User: The target is 5-carboxymethyl-2-hydroxymuconate isomerase from Thiohalophilus.

Target sequence: MPHLIIEYSVDCIDEQQAVTMVDAVFDTAKASGLFETRNIKSRAIPISAYRLGVEGRGFVCVRCRIHAGRSSEQKKQLSGEVVRALRELELGVAAITAEVVDMDPASYTRYYVD

Starting minibinder: DHHNDELLHLYFARYRQLDDPAERAAVLAAAFRHLSPEQQEDLLRRARRLARRRRERGASPAERFRRALRSVVATFLYRASSRYARRHHHQ

Backbone model:
Amino acid sequence: MPHLIIEYSVDCIDEQQAVTMVDAVFDTAKASGLFETRNIKSRAIPISAYRLGVEGRGFVCVRCRIHAGRSSEQKKQLSGEVVRALRELELGVAAITAEVVDMDPASYTRYYVD
Amino acid sequence: DHHNDELLHLYFARYRQLDDPAERAAVLAAAFRHLSPEQQEDLLRRARRLARRRRERGASPAERFRRALRSVVATFLYRASSRYARRHHHQ
């Protein structure tokens, strides 16, 4: 962990912006001091079928999956900095959102190839 | 060009410190004007493609283009700033 999962409106965000979002969210997680850099995993998923209450401009949302045990203040700061980092890219979408989702450490398994 | 990335890093650092939308837009415009003619042309082409792709309802073509151009310039600055930081180990 953490897993930083970006979903975005594919008709509003081009591939270079998507790569940049991945990097910006990764950099935000690294800067938070909450994680070892080697464990950070950031990715973007293009969404072609969607509908929003605010018409015509698309969305970006980020799910930050982290181990349970951080304070509410730490989680709010993380999601706030993720949204701030994405706003700095001038993405032109109607909605940018982020949330933190607790993972159970007891059920998380990892393997790194040396 | 390493010197070019340093200048763009400074523009992005200034941009990030601002909250006012007009001031932020002005910094992006200033950064754009300091790019080479080739870089400017590339970003303008990307902005035109992005503006056409978005098909925003209710927005004028000029407004769509300006918004798209800010998007591609901001992305360009982020990437240049990231290259500079990696070479100099800055945040």

All structures and binding effects here are computed estimates that would need confirming by experiment.

The first round makes binder substitutions F12W, L44E and R79Q. Phe12 grazes target Glu88, Leu44 has no stable contact, and Arg79 bonds to target Thr20 and Asp23. Which way does binding move?

Expert: Upward, as predicted, so this becomes the working design. Trp12 rests against target Glu88, Glu44 stays free, and Gln79 keeps the Thr20 hydrogen bond without the Asp23 salt bridge. The larger ring may help, but no substitution is isolated.

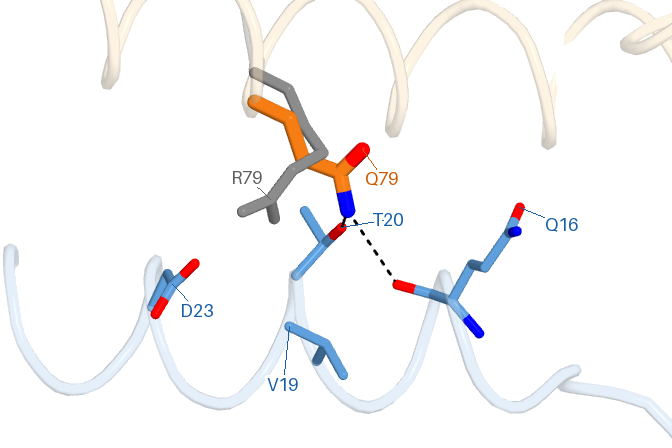
R79Q (old side chain gray, new orange) near target Thr20 and Asp23 (blue). Each close-up shows one of several predicted models, with close polar atoms joined by dashes; the text follows the consensus of the predictions, so the two can differ.

User: What is expected from E6H and D20S, both off the interface, plus Q79R, replacing target Thr20's partner?

Expert: Likely comparable binding, so the working design stands. Arg79 regains its salt bridge to target Asp23, which apparently adds little.

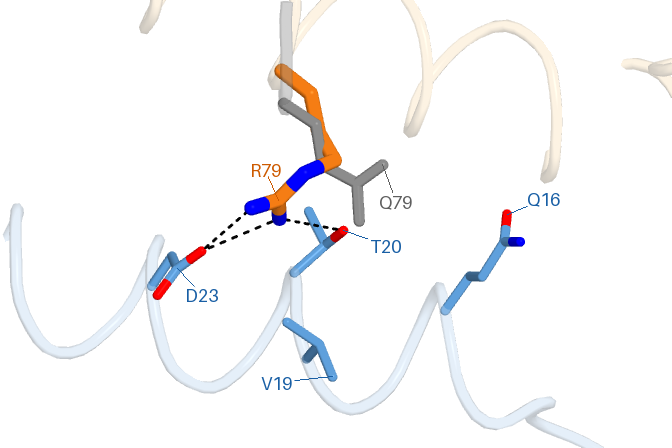
Q79R near target Thr20 and Asp23.

User: Binder Ser71 hydrogen-bonds to target Gln17 and the Glu90 backbone, while Ser82 hardly reaches target Asp27. Do S71R and S82R weaken the hold?

Expert: No, the predicted hold becomes firmer, and both carry forward. Arg71 lies against target Glu90. Arg82, further along helix 4, meets target Asp23 and salt-bridges Asp27. A long, positive side chain plausibly suits that acidic patch.

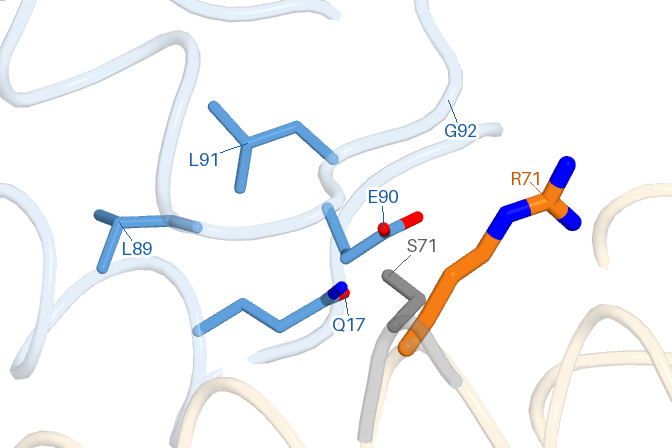
S71R near target Gln17 and Glu90.

User: Categorise Y15S with R82H. Binder Tyr15 packs and hydrogen-bonds at target Glu88 and Glu90, and Arg82 bridges to target Asp27.

Expert: Strongly affinity-reducing, by prediction. Ser15 loses contact, and His82 offers target Asp27 a hydrogen bond instead of a salt bridge. Lost packing and lost charge may both contribute.

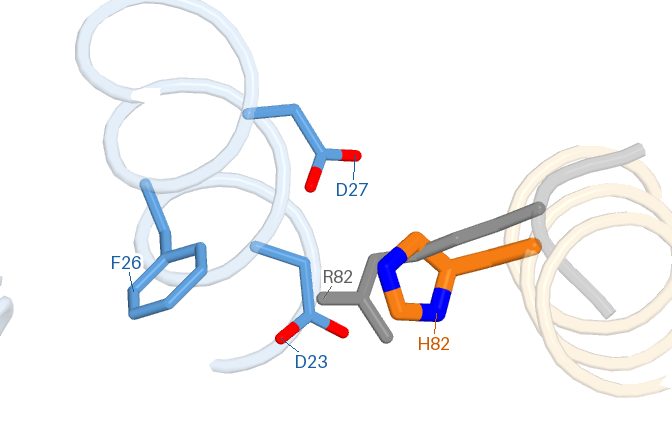
R82H near target Asp23 and Asp27.

User: Verdict on R46K with R55K? Arg46, in helix 3, salt-bridges target Asp14 and hydrogen-bonds to Gln16. Binder loop residue Arg55 only brushes target Arg57.

Expert: Predicted to be very detrimental. Lys46 keeps target Gln16 but loses Asp14, and Lys55 remains peripheral. Charge is conserved, so arginine's reach and forked tip probably matter.

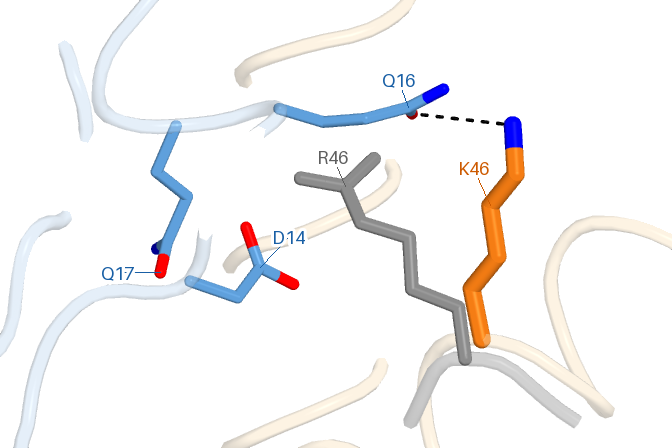
R46K near target Asp14 and Gln16.

User: N4Q changes a noncontacting residue, and Y15H replaces the ring against target Glu88 and Glu90. True or false: binding stays about equal?

Expert: False; the variant is predicted to bind better and becomes the working design. His15 keeps packing and hydrogen bonding at target Glu90, which also gains a salt bridge from binder Arg24. The smaller ring may make room for that arginine. Binder Arg71 loses its packing there.

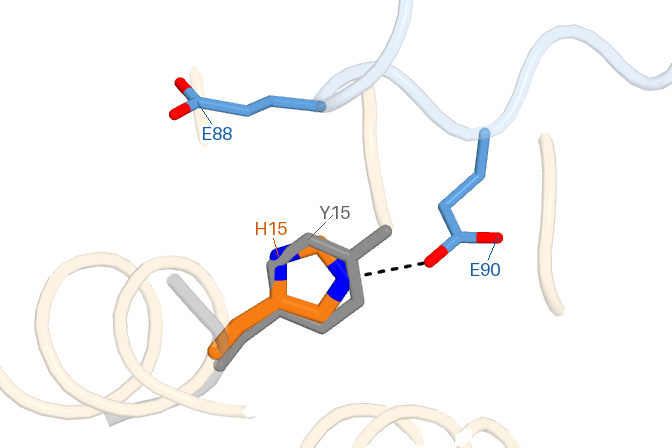
Y15H near target Glu88 and Glu90.

User: Binder Arg71 now skims target Gln17 and residues 89–92, and Val72 skims target Asp14. Where do R71S and V72L take binding?

Expert: Nowhere much; predicted binding stays flat and neither is kept. Both new residues engage target Gln17, and Ser71 bonds to the target's Glu90 backbone. Binder Arg53 and Arg54 lose some contacts, perhaps cancelling the gains.

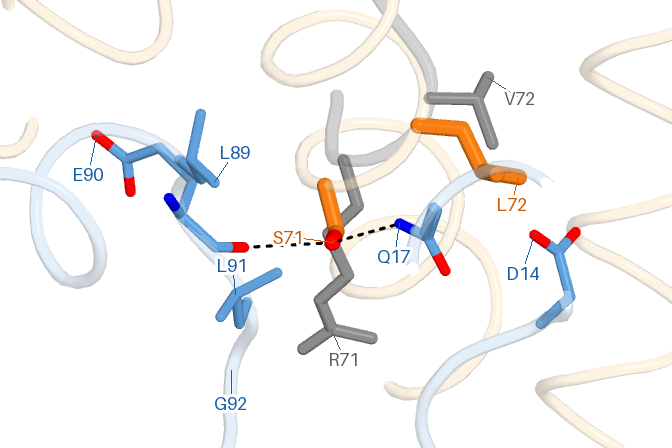
R71S and V72L near target Asp14, Gln17 and Glu90.

User: What is expected from L50N with R54S? Binder Leu50 lightly touches target Cys12, Asp14 and Gln17. Binder Arg54 hydrogen-bonds to the target backbone at Cys12, Leu91 and Gly92.

Expert: Likely impaired binding. Asn50 gains a hydrogen bond to target Asp14, but Ser54 makes no lasting contact. Serine is presumably too short to span the two target loops.

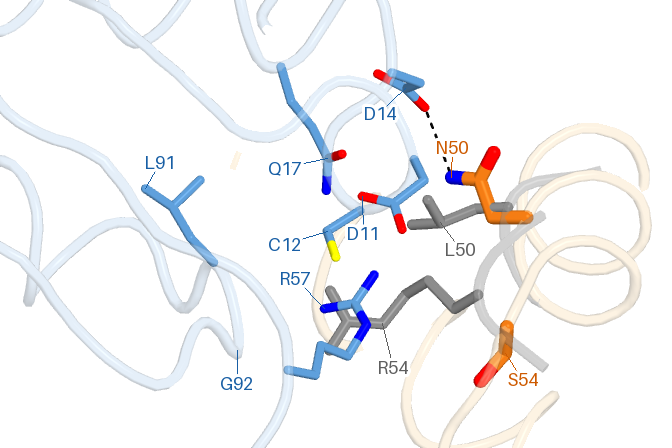
R54S and L50N near target Cys12, Asp14 and Leu91.

User: Do H15L, R71S and R82S loosen the hold? They replace the partners of target Glu90 and Asp27, plus the lightly engaged Arg71.

Expert: Yes, the modelled hold is greatly reduced. Ser71 bonds to target Gln17 and the Glu90 backbone, but Leu15 and Ser82 scarcely reach the target. Losing polar partners at both acidic patches is the likely cause.

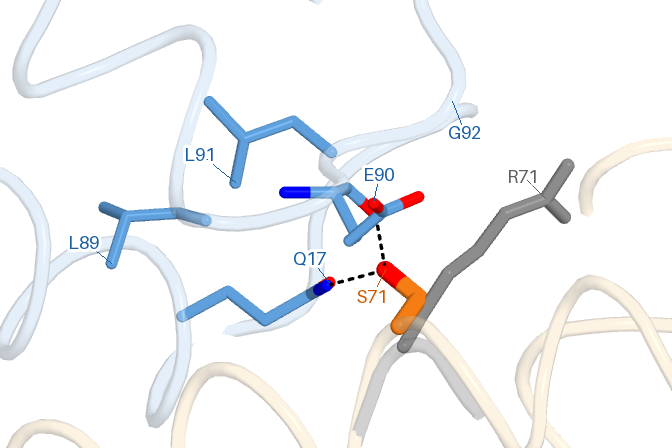
R71S near target Gln17 and Glu90.

User: Categorise E44L with R82S. Binder Glu44 has no stable contact, while Arg82 covers target Asp23 and Asp27.

Expert: Affinity-reducing in the predictions. Leu44 stays off the interface and Ser82 only grazes target Asp27. The lost salt bridge is the simplest explanation, though an indirect effect of E44L remains possible.

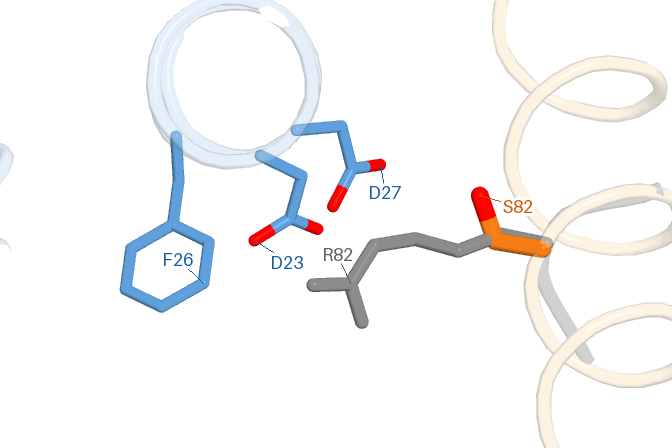
R82S near target Asp23 and Asp27.

User: Verdict on R24K, R46A and Q79Y? The arginines salt-bridge target Glu90 and Asp14 respectively, and Gln79 now hydrogen-bonds to target Thr20 and Asp23.

Expert: Highly detrimental to computed binding. Tyr79 still meets both partners, but Lys24 and Ala46 form neither salt bridge, which probably drives the drop.

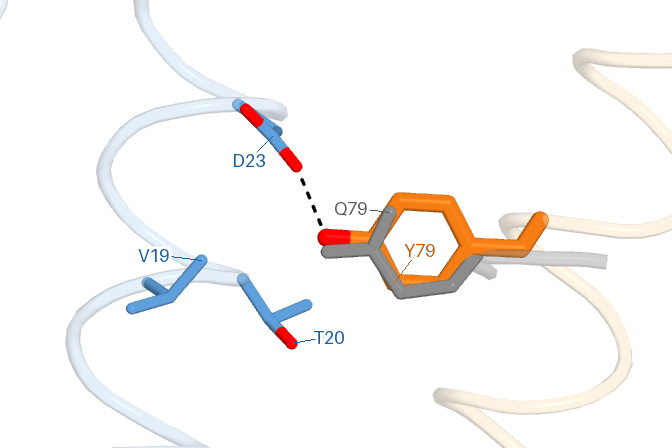
Q79Y near target Thr20 and Asp23.

User: H15Y, R71S and Q79R restore starting residues, replacing target Glu90's histidine partner, the loosely placed arginine, and the glutamine on target Thr20 and Asp23. True or false: binding is about equal?

Expert: False; predicted binding is far worse. The variant cannot be placed reliably on the target, so contacts cannot explain why.

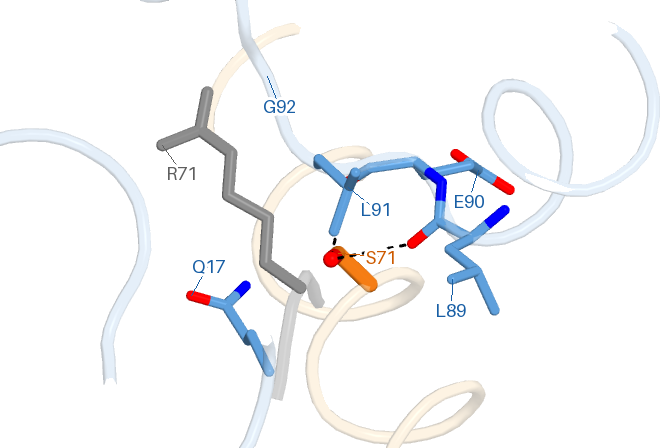
R71S near target Gln17 and Glu90.

User: Which way does binding go with R54H and R82H? Binder Arg54 spans the target's loops, and Arg82 pairs with target Asp27.

Expert: Sharply downward, by prediction. His54 retains only packing against target Cys12, and His82 only a hydrogen bond to target Asp27. Shorter and mostly uncharged, histidine seems a poor stand-in for these arginines.

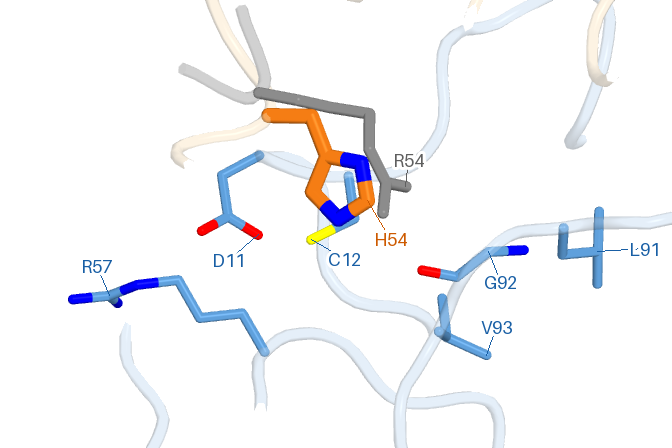
R54H near target Cys12, Leu91 and Gly92.

User: What is expected from H15Y, D42E and R82A? Binder His15 bonds to target Glu90, Asp42 has no stable partner, and Arg82 bridges to target Asp27.

Expert: Likely severely impaired binding, with no trustworthy model of the complex. Alanine cannot form a salt bridge, but blaming that alone would be a guess.

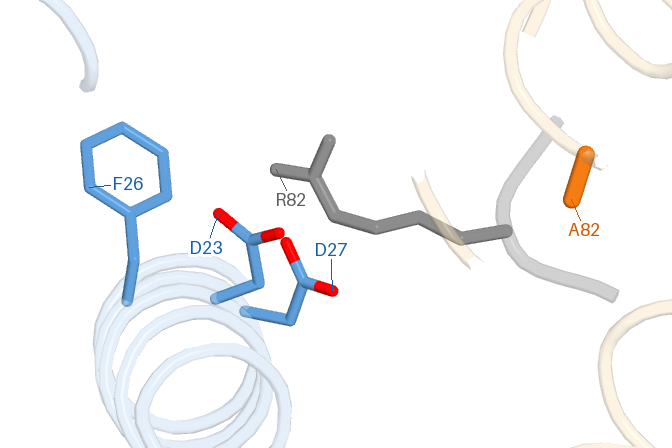
R82A, with the variant laid onto the working design's pose, near target Asp23 and Asp27.

User: Do R71K and R82K reduce the hold? Binder Arg71 makes only glancing contacts, whereas Arg82 lies across target Asp23 and Asp27.

Expert: Yes, the predicted hold falls steeply. Lys82 keeps the salt bridge but loses the packing. Lys71 bonds to the target backbone at Cys12 and Leu91, just where binder Arg54 loses its bonds, suggesting competition.

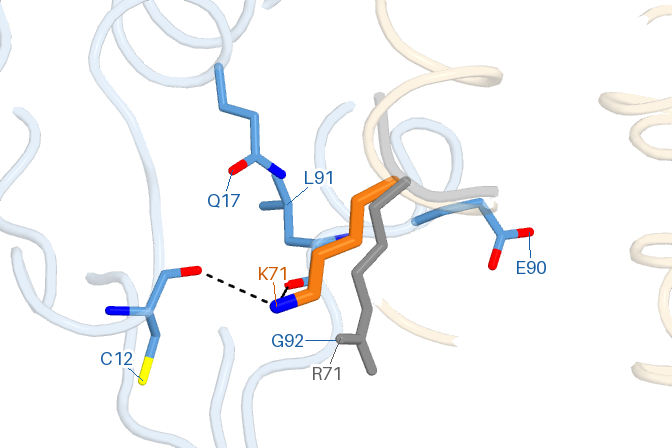
R71K near target Cys12, Gln17 and Leu91.

User: Categorise R24Q with R71Y. Binder Arg24 salt-bridges target Glu90, which Arg71 only brushes.

Expert: Predicted to be strongly affinity-reducing. Tyr71 settles against target Gln17, Glu90 and Leu91, but neutral Gln24 loses the bridge. A new one from binder Arg70 to target Glu90 apparently fails to compensate.

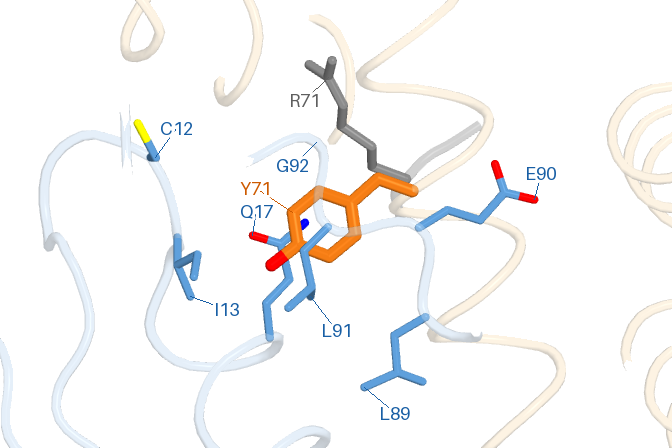
R71Y near target Gln17, Glu90 and Leu91.

User: R24K and R71H replace the same bridging and glancing arginines. True or false: binding stays about equal?

Expert: False; computed binding is much worse. His71 adds hydrogen bonds and packing around target Gln17 and Glu90, but Lys24 hardly reaches that glutamate and binder Arg53 loses contacts. Those losses may outweigh the additions.

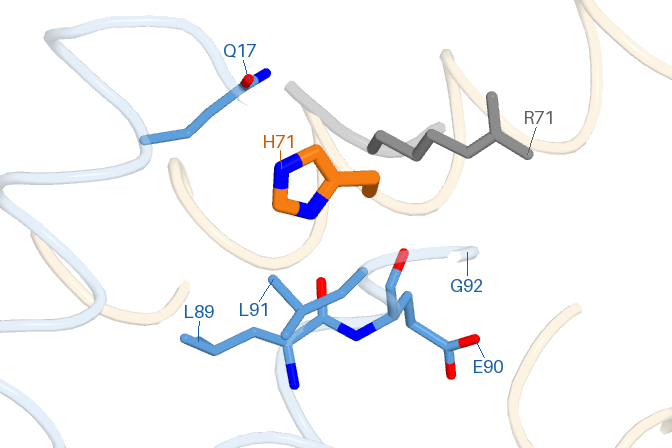
R71H near target Gln17, Leu89 and Glu90.

User: Which design is best overall?

Expert: The working design from round six, carrying N4Q, F12W, Y15H, L44E, S71R, R79Q and S82R. It is predicted to bind far better than the start, with a confidently modelled interface.

Final sequence: DHHQDELLHLYWARHRQLDDPAERAAVLAAAFRHLSPEQQEDLERRARRLARRRRERGASPAERFRRALRRVVATFLYQASRRYARRHHHQ

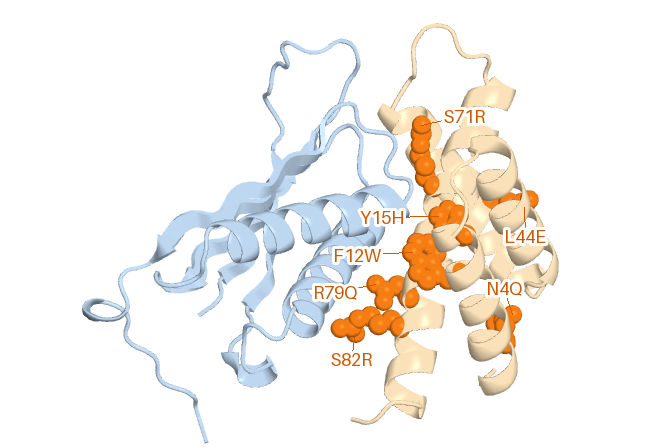
The final complex, with the target pale blue, the binder pale orange and side chains that differ from the start as orange spheres.

User: What does this target want from a binder?

Expert: The predictions favor arginines reaching its acidic side chains and exposed loop backbone. Binder Arg24, Arg46 and Arg82 pair with target Glu90, Asp14 and Asp27 respectively, while binder Arg53 and Arg54 hydrogen-bond to the loops.

They also favor rings at binder Trp12 and His15, against target residues 88–90. Binder Tyr78 lies along the target helix from Thr20 to Asp27, and binder Arg16 pairs with target Glu88, though these, like Arg53, are never varied. Position 79 can take glutamine or arginine, and position 71 arginine or serine, depending on context.

Avoid shortening the arginines at 24, 46, 54 and 82, assuming lysine can replace them, or adding contacts at 71 at the expense of existing bonds. Every round combines substitutions, so these preferences for single positions remain inferences.